# Substitutions in a minibinder against a ChsH2 C-terminal OB-fold domain-containing protein

The target is a ChsH2 C-terminal OB-fold domain-containing protein from Actinomycetota.

Target sequence: MEVTRQVQGTWDLSTFKFRIEGAGINNMLKEMKEAKLLGNRCHQCGTVYLPANFYCRKCHIAIHEPAEISDHGEVMSYTIGYADVRGNPLDEPRVSLMVKLDGSDTWIMGAGEDMKPEDVHIGMRVKIKWAEQRVGNLQDMESFIPE

Starting binder: DQEYEVDFGFMSPEMLEDLLDQFEDDEDLDEFLFQITWFLYQVKKQGPQQLAVKAEPFIRQTGLSDKQAEVLRQFISLLVGQGGEKYTDKYRRQ

Structure prediction before any mutation:
Amino acid sequence: MEVTRQVQGTWDLSTFKFRIEGAGINNMLKEMKEAKLLGNRCHQCGTVYLPANFYCRKCHIAIHEPAEISDHGEVMSYTIGYADVRGNPLDEPRVSLMVKLDGSDTWIMGAGEDMKPEDVHIGMRVKIKWAEQRVGNLQDMESFIPE
Amino acid sequence: DQEYEVDFGFMSPEMLEDLLDQFEDDEDLDEFLFQITWFLYQVKKQGPQQLAVKAEPFIRQTGLSDKQAEVLRQFISLLVGQGGEKYTDKYRRQ
């Protein structure tokens, strides 16, 4: 929350340190340590957000009701990249996914692993590849892999 | 409360400050910082070309506020455009 978001000295690497405050996000991170996902449900319209938003974008009210969301889901959009940022062919194509996890009404982005580009399609079932050692932060989610 | 260290390696400190100073509401800023950190952790595996393709679907489907979405669009524009020709090579696929 601190607006003293110190970007000084980070330009050579553009590193920025900040602290996220908020019970909903902290609860989500605790559950990720156990390979579980927690979003927020709007008590008015029932929309379930992941990550755990602080308010409902449809109803414009604060929300705080936790909702457990599956780590399995469905590909809603994908892109296959065949070249790096310089235009050089990649040794392996990169798969980028937007996934709707079961129980969520929002989509999240992630890399696809262990899947051939020709097999990727809308509706494909995927699951989160969790880090083997989780610490309760976003790095605990590594990628999406086939279900 | 979690403390995060995020690498915005393609962005000057002044650009980052300008983006974050657009938020007056600390809760909106906290939400944005969380979502951008989530986004950046996934980016390490996908590369900037895929970010440009996925930005608008991500914005429309993640529940971002209009302000958060606007700042994210600016962030992605800087990410994709940083480094000039290196970031504008063809990557519109599928």

All structures and binding outcomes here are computed predictions, not measurements.

## Step 1: P13Y/Q46H/Q94Y

Binder P13 rests against target W11, and binder Q94 against target Y78. Binder Q46 hydrogen-bonds to target S96 and contacts M109, G110 and A111. Replacing all three is expected to reduce affinity. The variant cannot be placed reliably, so the responsible substitution remains unknown.

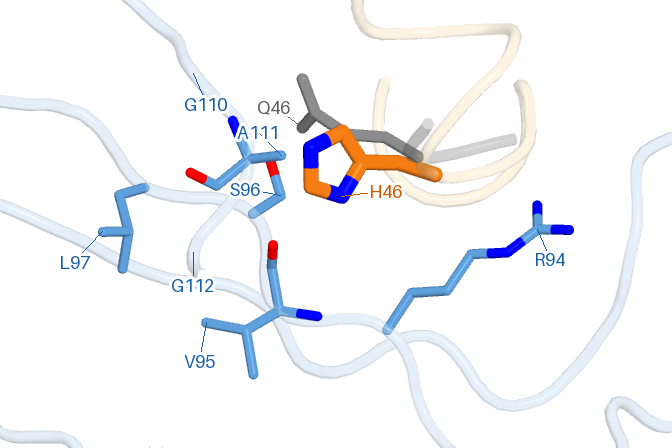
Q46H near target S96, G110 and A111, with the old side chain gray, the new one orange and target residues blue. The close-ups each come from a single predicted structure, whose polar contacts are dashed; only those that persist from model to model count as bonds in the text.

## Step 2: V6S/L29E/W38A

Binder V6 pairs with the backbone of target F16 and touches F18, while binder L29 meets target R5. Binder W38 lies among target M28, P51, I108, L138 and M141. The variant scores below the running best, and its pose is uncertain. Lost hydrophobic packing is a plausible cause, though no substitution is isolated.

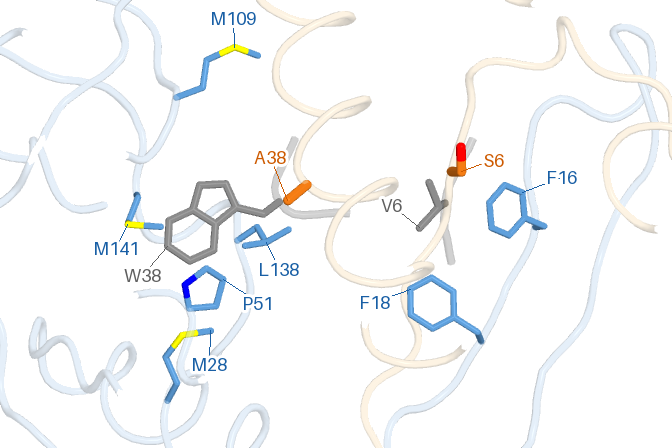
W38A and V6S with target F16, F18, M28, P51, L138 and M141.

## Step 3: Q2V/D21S/D30Q

Binder Q2 pairs with target I20, touches L29 and hydrogen-bonds to the G136 backbone. Binder D21 grazes target R5, and binder D30 grazes target I20, E21, I25 and F54. Together the substitutions are predicted to stabilize the complex and become the running best.

V2 keeps the I20 and L29 contacts, S21 makes no lasting contact, and Q30 hydrogen-bonds to the target E21 backbone. Valine suits a strand, and glutamine removes a negative charge near an acidic target residue; either could contribute.

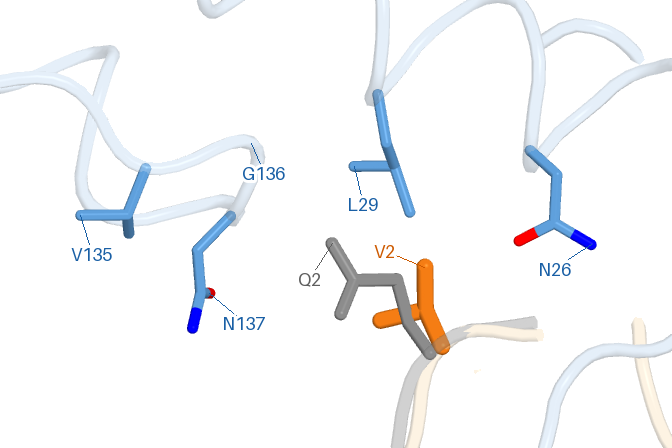
Q2V beside target N26, L29 and G136.

## Step 4: Y4F

Binder Y4 pairs with the backbone of target F18 and lies against F18, I20, L29 and L138. Phenylalanine scores level with the running best and is not retained. It preserves these contacts, suggesting that the hydroxyl contributes little.

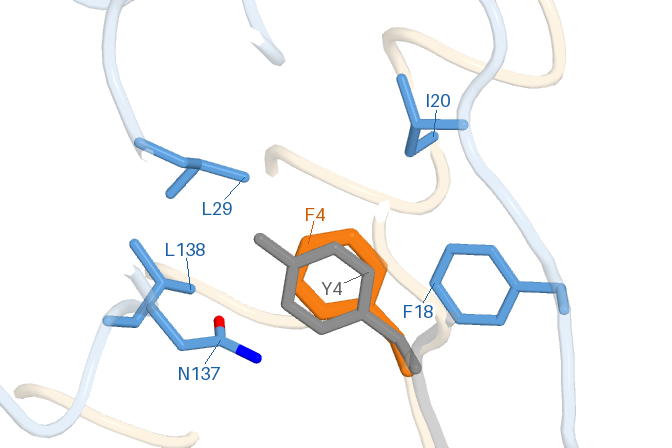
Y4F among target F18, I20, L29 and L138.

## Step 5: D28E

Binder D28 only brushes target R57. Lengthening it leaves predicted affinity essentially unchanged, and the running best stands. E28 finds no stable partner, consistent with a peripheral position.

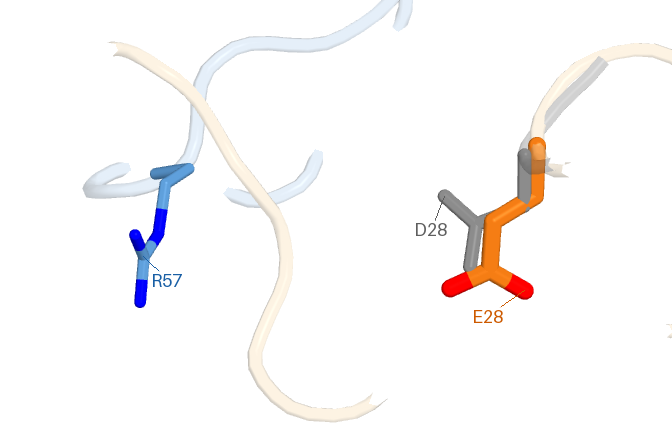
D28E and target R57.

## Step 6: Y4M

Methionine now replaces the binder ring that contacts target F18, I20, L29 and L138. No appreciable change in affinity is expected, so Y4 stays. M4 loses target L29 but keeps the other contacts and the strand pairing, implying that a flexible hydrophobic side chain suffices.

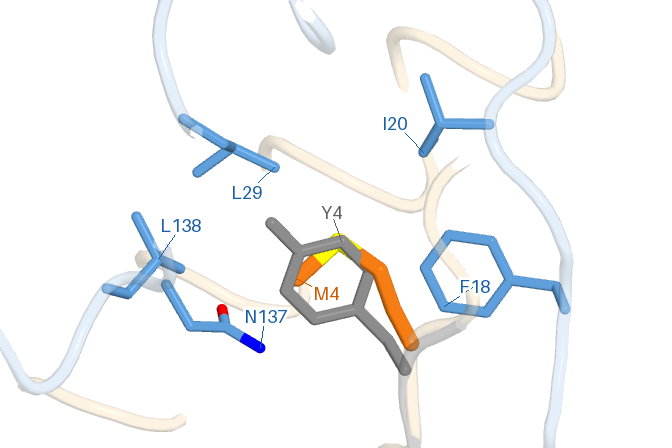
Y4M among target F18, I20, L29 and L138.

## Step 7: E3Q/E31T/L51Y

Binder E3 touches target R19, and binder L51 touches target M109. Binder E31 contacts target N53 and F54, hydrogen-bonds to the F54 backbone and forms a salt bridge with R57. The combination is predicted to destabilize the complex.

Q3 moves to target K17, Y51 stays on M109, and T31 retains only N53. Removing acids near target arginines, along with the F54 hydrogen bond, may account for the decline.

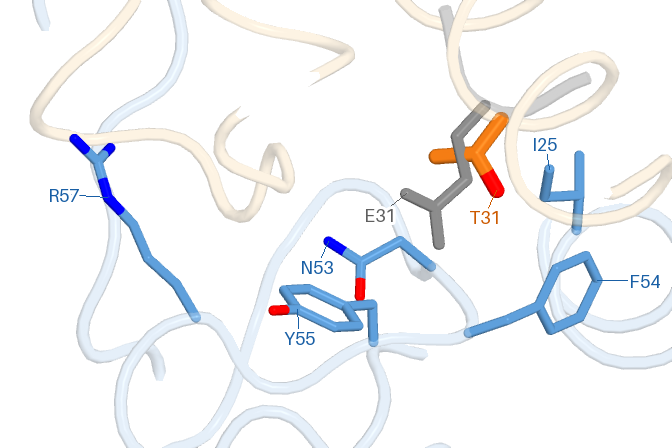
E31T near target N53, F54 and R57.

## Step 8: L33Y/T62H/K86W

Binder L33 sits against target F16 and F18. Binder T62 lightly touches target N53, M98, T106 and W107, while binder K86 has no regular partner. This variant scores far below the running best. No reliable pose emerges; the larger side chains may crowd the interface, but their effects cannot be separated.

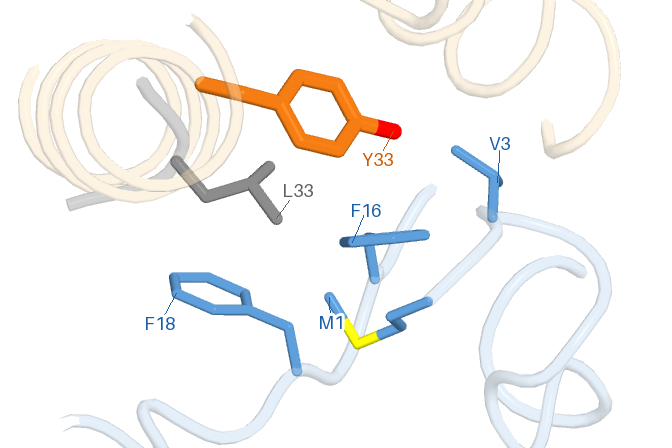
L33Y near target F16 and F18, with the variant laid onto the earlier design's pose.

## Step 9: P57Q

P57, in the binder's third helix, scarcely reaches target M98. Glutamine here is expected to enhance affinity and is carried forward.

Q57 packs against target M98 and hydrogen-bonds to S77. The pose shifts, and some binder contacts with target T79, V85 and M109 disappear. The gain may reflect glutamine's longer reach, or a more regular helix once proline is gone.

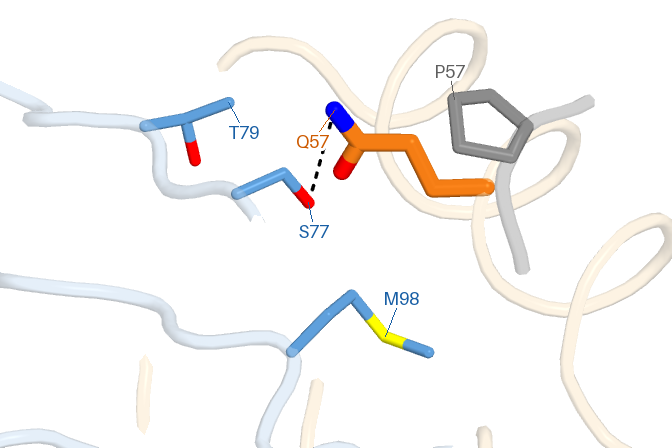
P57Q with target S77, T79 and M98.

## Step 10: E5V/F34A/S65D

Binder E5 contacts target K17 and hydrogen-bonds to T15, and binder S65 touches target R57. Binder F34 nestles among target I25, M28, L29, P51 and L138. The substitutions are predicted to destabilize the complex severely, and the pose is unresolved. Alanine would leave a hydrophobic cavity at position 34, a likely but unisolated cause.

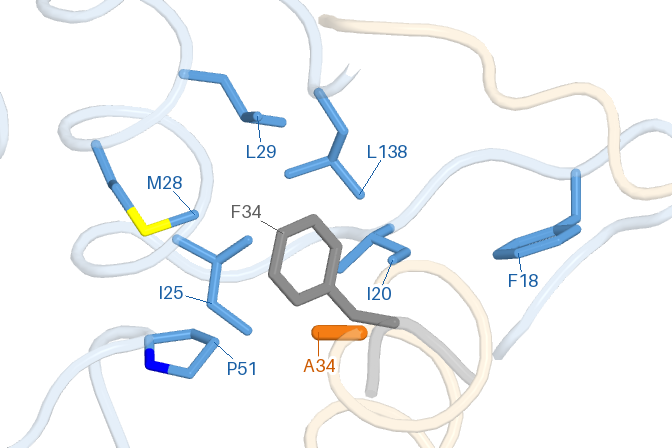
F34A amid target I25, M28, L29, P51 and L138.

## Step 11: E27K

Binder E27 lies against target F54 and hydrogen-bonds to Y55. The charge reversal scores above the running best and replaces it.

K27 packs along both target rings and hydrogen-bonds to the E21 backbone. Lysine probably suits this site because its methylene groups can cover aromatic surface while its positive charge complements target E21. Elsewhere, binder G9 pairs with target S14, and binder Q57 loses its bond to target S77.

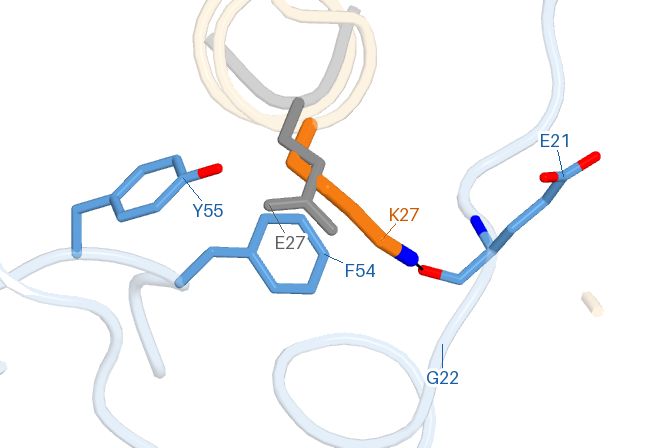
E27K beside target E21, F54 and Y55.

## Step 12: L33M

Binder L33 contacts the rings of target F16 and F18. Methionine in its place is expected to reduce affinity. M33 still reaches both rings, so the local contacts do not explain the result. Leucine's branched, less flexible shape may fit better.

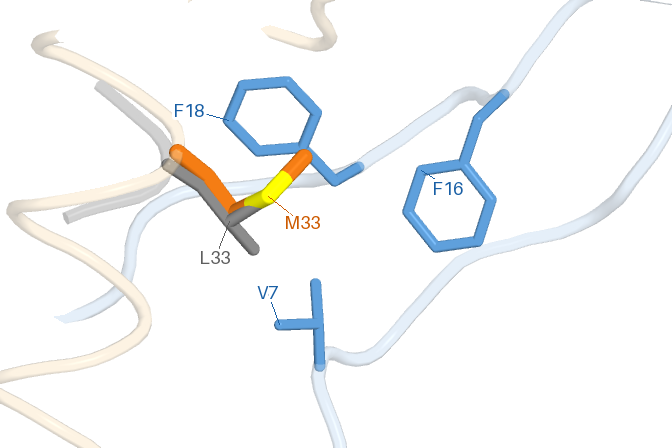
L33M against target F16 and F18.

## Step 13: Y4F

In the running best, binder Y4 pairs with target F18 and touches F18, I20 and L29. Phenylalanine is predicted neither to stabilize nor to destabilize the complex appreciably, and is set aside. Its contacts match tyrosine's, again suggesting a dispensable hydroxyl.

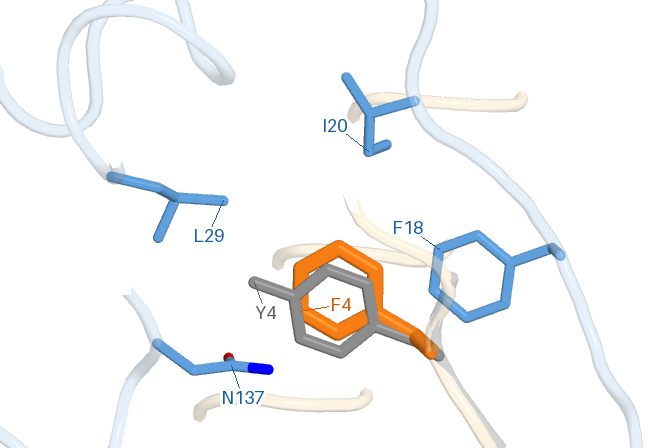
Y4F with target F18, I20 and L29.

## Step 14: F58V/G83W/R92D

Binder F58 leans on target M109, whereas binder G83 and R92 make no persistent target contact. Together these substitutions are expected to reduce affinity sharply.

V58 touches target M98 and M109, W83 has no steady partner, and D92 grazes target R86. These contacts offer little explanation; losing the ring or disturbing the binder's fold could each matter.

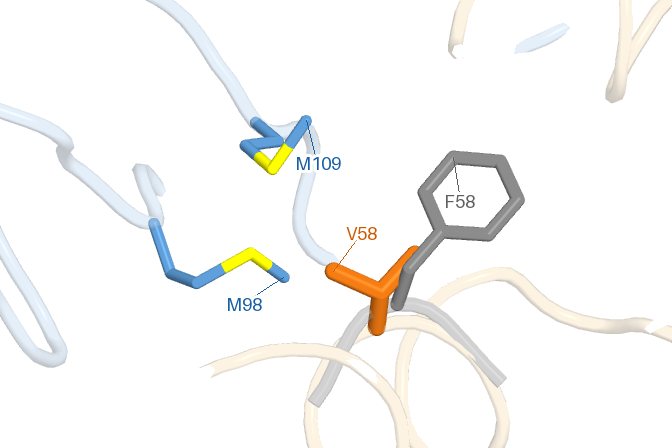
F58V near target M98 and M109.

## Step 15: F58Q

Here only binder F58, the partner of target M109, changes. The variant scores far below the running best. Q58 contacts target M98 instead, and binder L33 loses target F16. With the valine result, this suggests that position 58 needs a large hydrophobic side chain, perhaps to support the binder's own helices as well.

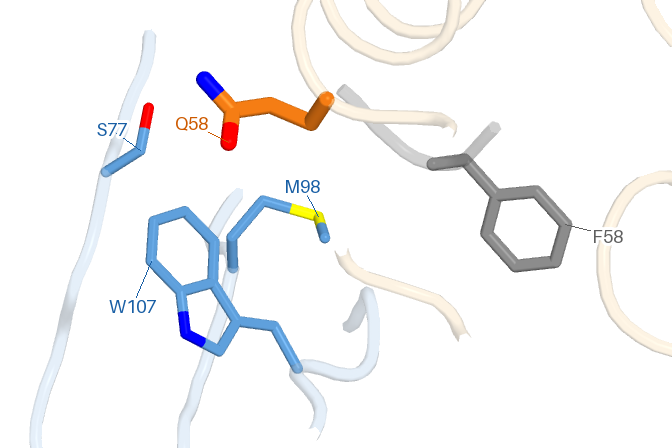
F58Q with target S77, M98 and W107, the old binder laid onto the new pose.

## Step 16: Y4F/E31D/Q94N

Binder Y4 lies against target F18, I20 and L29. Binder E31 contacts target N53 and F54 and hydrogen-bonds to the F54 backbone, while binder Q94 now lacks a steady partner. The combination is predicted to stabilize the complex and becomes the running best.

All three positions keep their contact patterns, leaving the gain largely unexplained. Elsewhere, binder D1 reaches target R19, and binder V2 hydrogen-bonds to target N26. Since Y4F alone is neutral, the benefit probably involves the other substitutions.

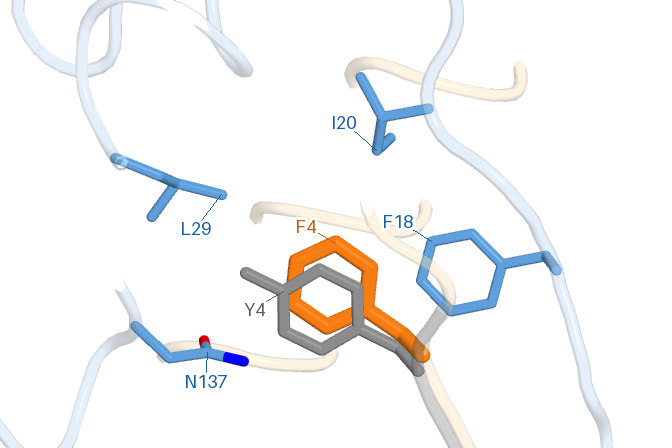
Y4F alongside target F18, I20 and L29.

## Step 17: Y41Q/G63Q/Q68E

Binder Y41 covers target L138 and Q139. Binder G63 skims target Y49, N53, R57 and T106, and binder Q68 has no lasting contact. A large reduction in affinity is expected, so the running best stands.

Q41 keeps both partners, Q63 makes a backbone hydrogen bond to target R57, and E68 forms a salt bridge with it. However, the pose shifts: binder D25 loses target Y55, and binder D31 loses target N53 and its bond to F54. The new polar contacts apparently cannot offset this displacement or the missing ring.

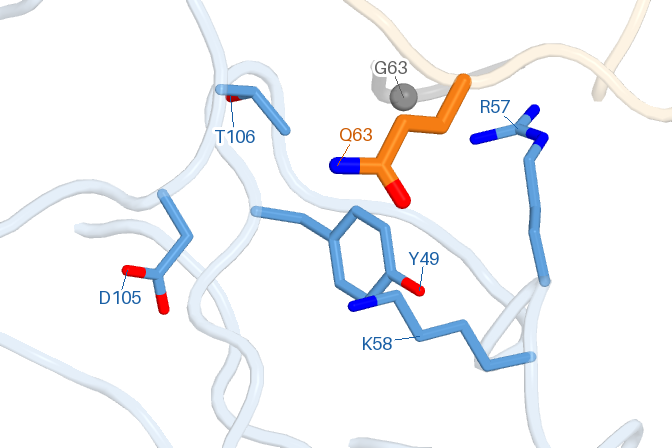
G63Q near target Y49, R57 and T106.

## The final design

The best design, from step 16, carries Q2V/Y4F/D21S/E27K/D30Q/E31D/P57Q/Q94N. It scores far above the starting binder, with a confidently predicted interface.

Final binder: DVEFEVDFGFMSPEMLEDLLSQFEDDKDLQDFLFQITWFLYQVKKQGPQQLAVKAEQFIRQTGLSDKQAEVLRQFISLLVGQGGEKYTDKYRRN

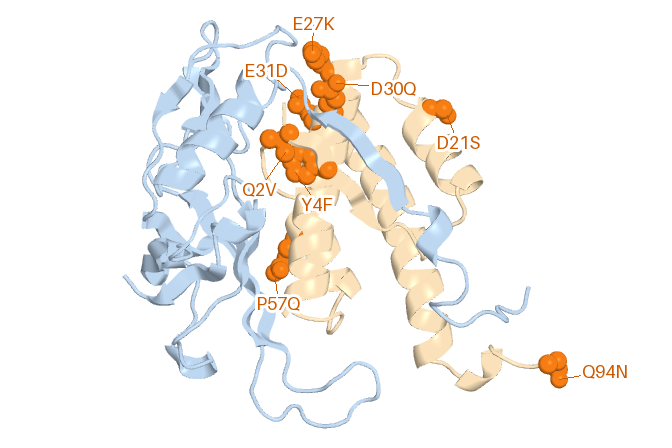
The final complex, with the target pale blue, the binder pale orange and side chains differing from the start as orange spheres.

## What the target wants from a binder

The predictions favor a binder strand whose positions 2, 4, 6 and 8 pair with the backbones of target I20, F18, F16 and S14. Position 4 accepts tyrosine, phenylalanine or methionine.

Hydrophobic side chains carry much of the remaining interface. Binder L33 meets target F16 and F18, binder F34 and W38 fill the surface around target P51 and L138, and binder Y41 and F58 cover target L138 and M109, respectively. Single substitutions support leucine at 33 and phenylalanine at 58; the evidence for 34, 38 and 41 comes from combined changes.

At the polar rim, the models favor binder K27, which forms a salt bridge with target E21 in the final complex, and glutamine over proline at binder position 57. Neutral Q30 and an acid at binder position 31, bonded to the target F54 backbone, have less direct support.

The predictions argue against shrinking the large hydrophobic residues, making them polar, or adding salt bridges at the cost of the established pose.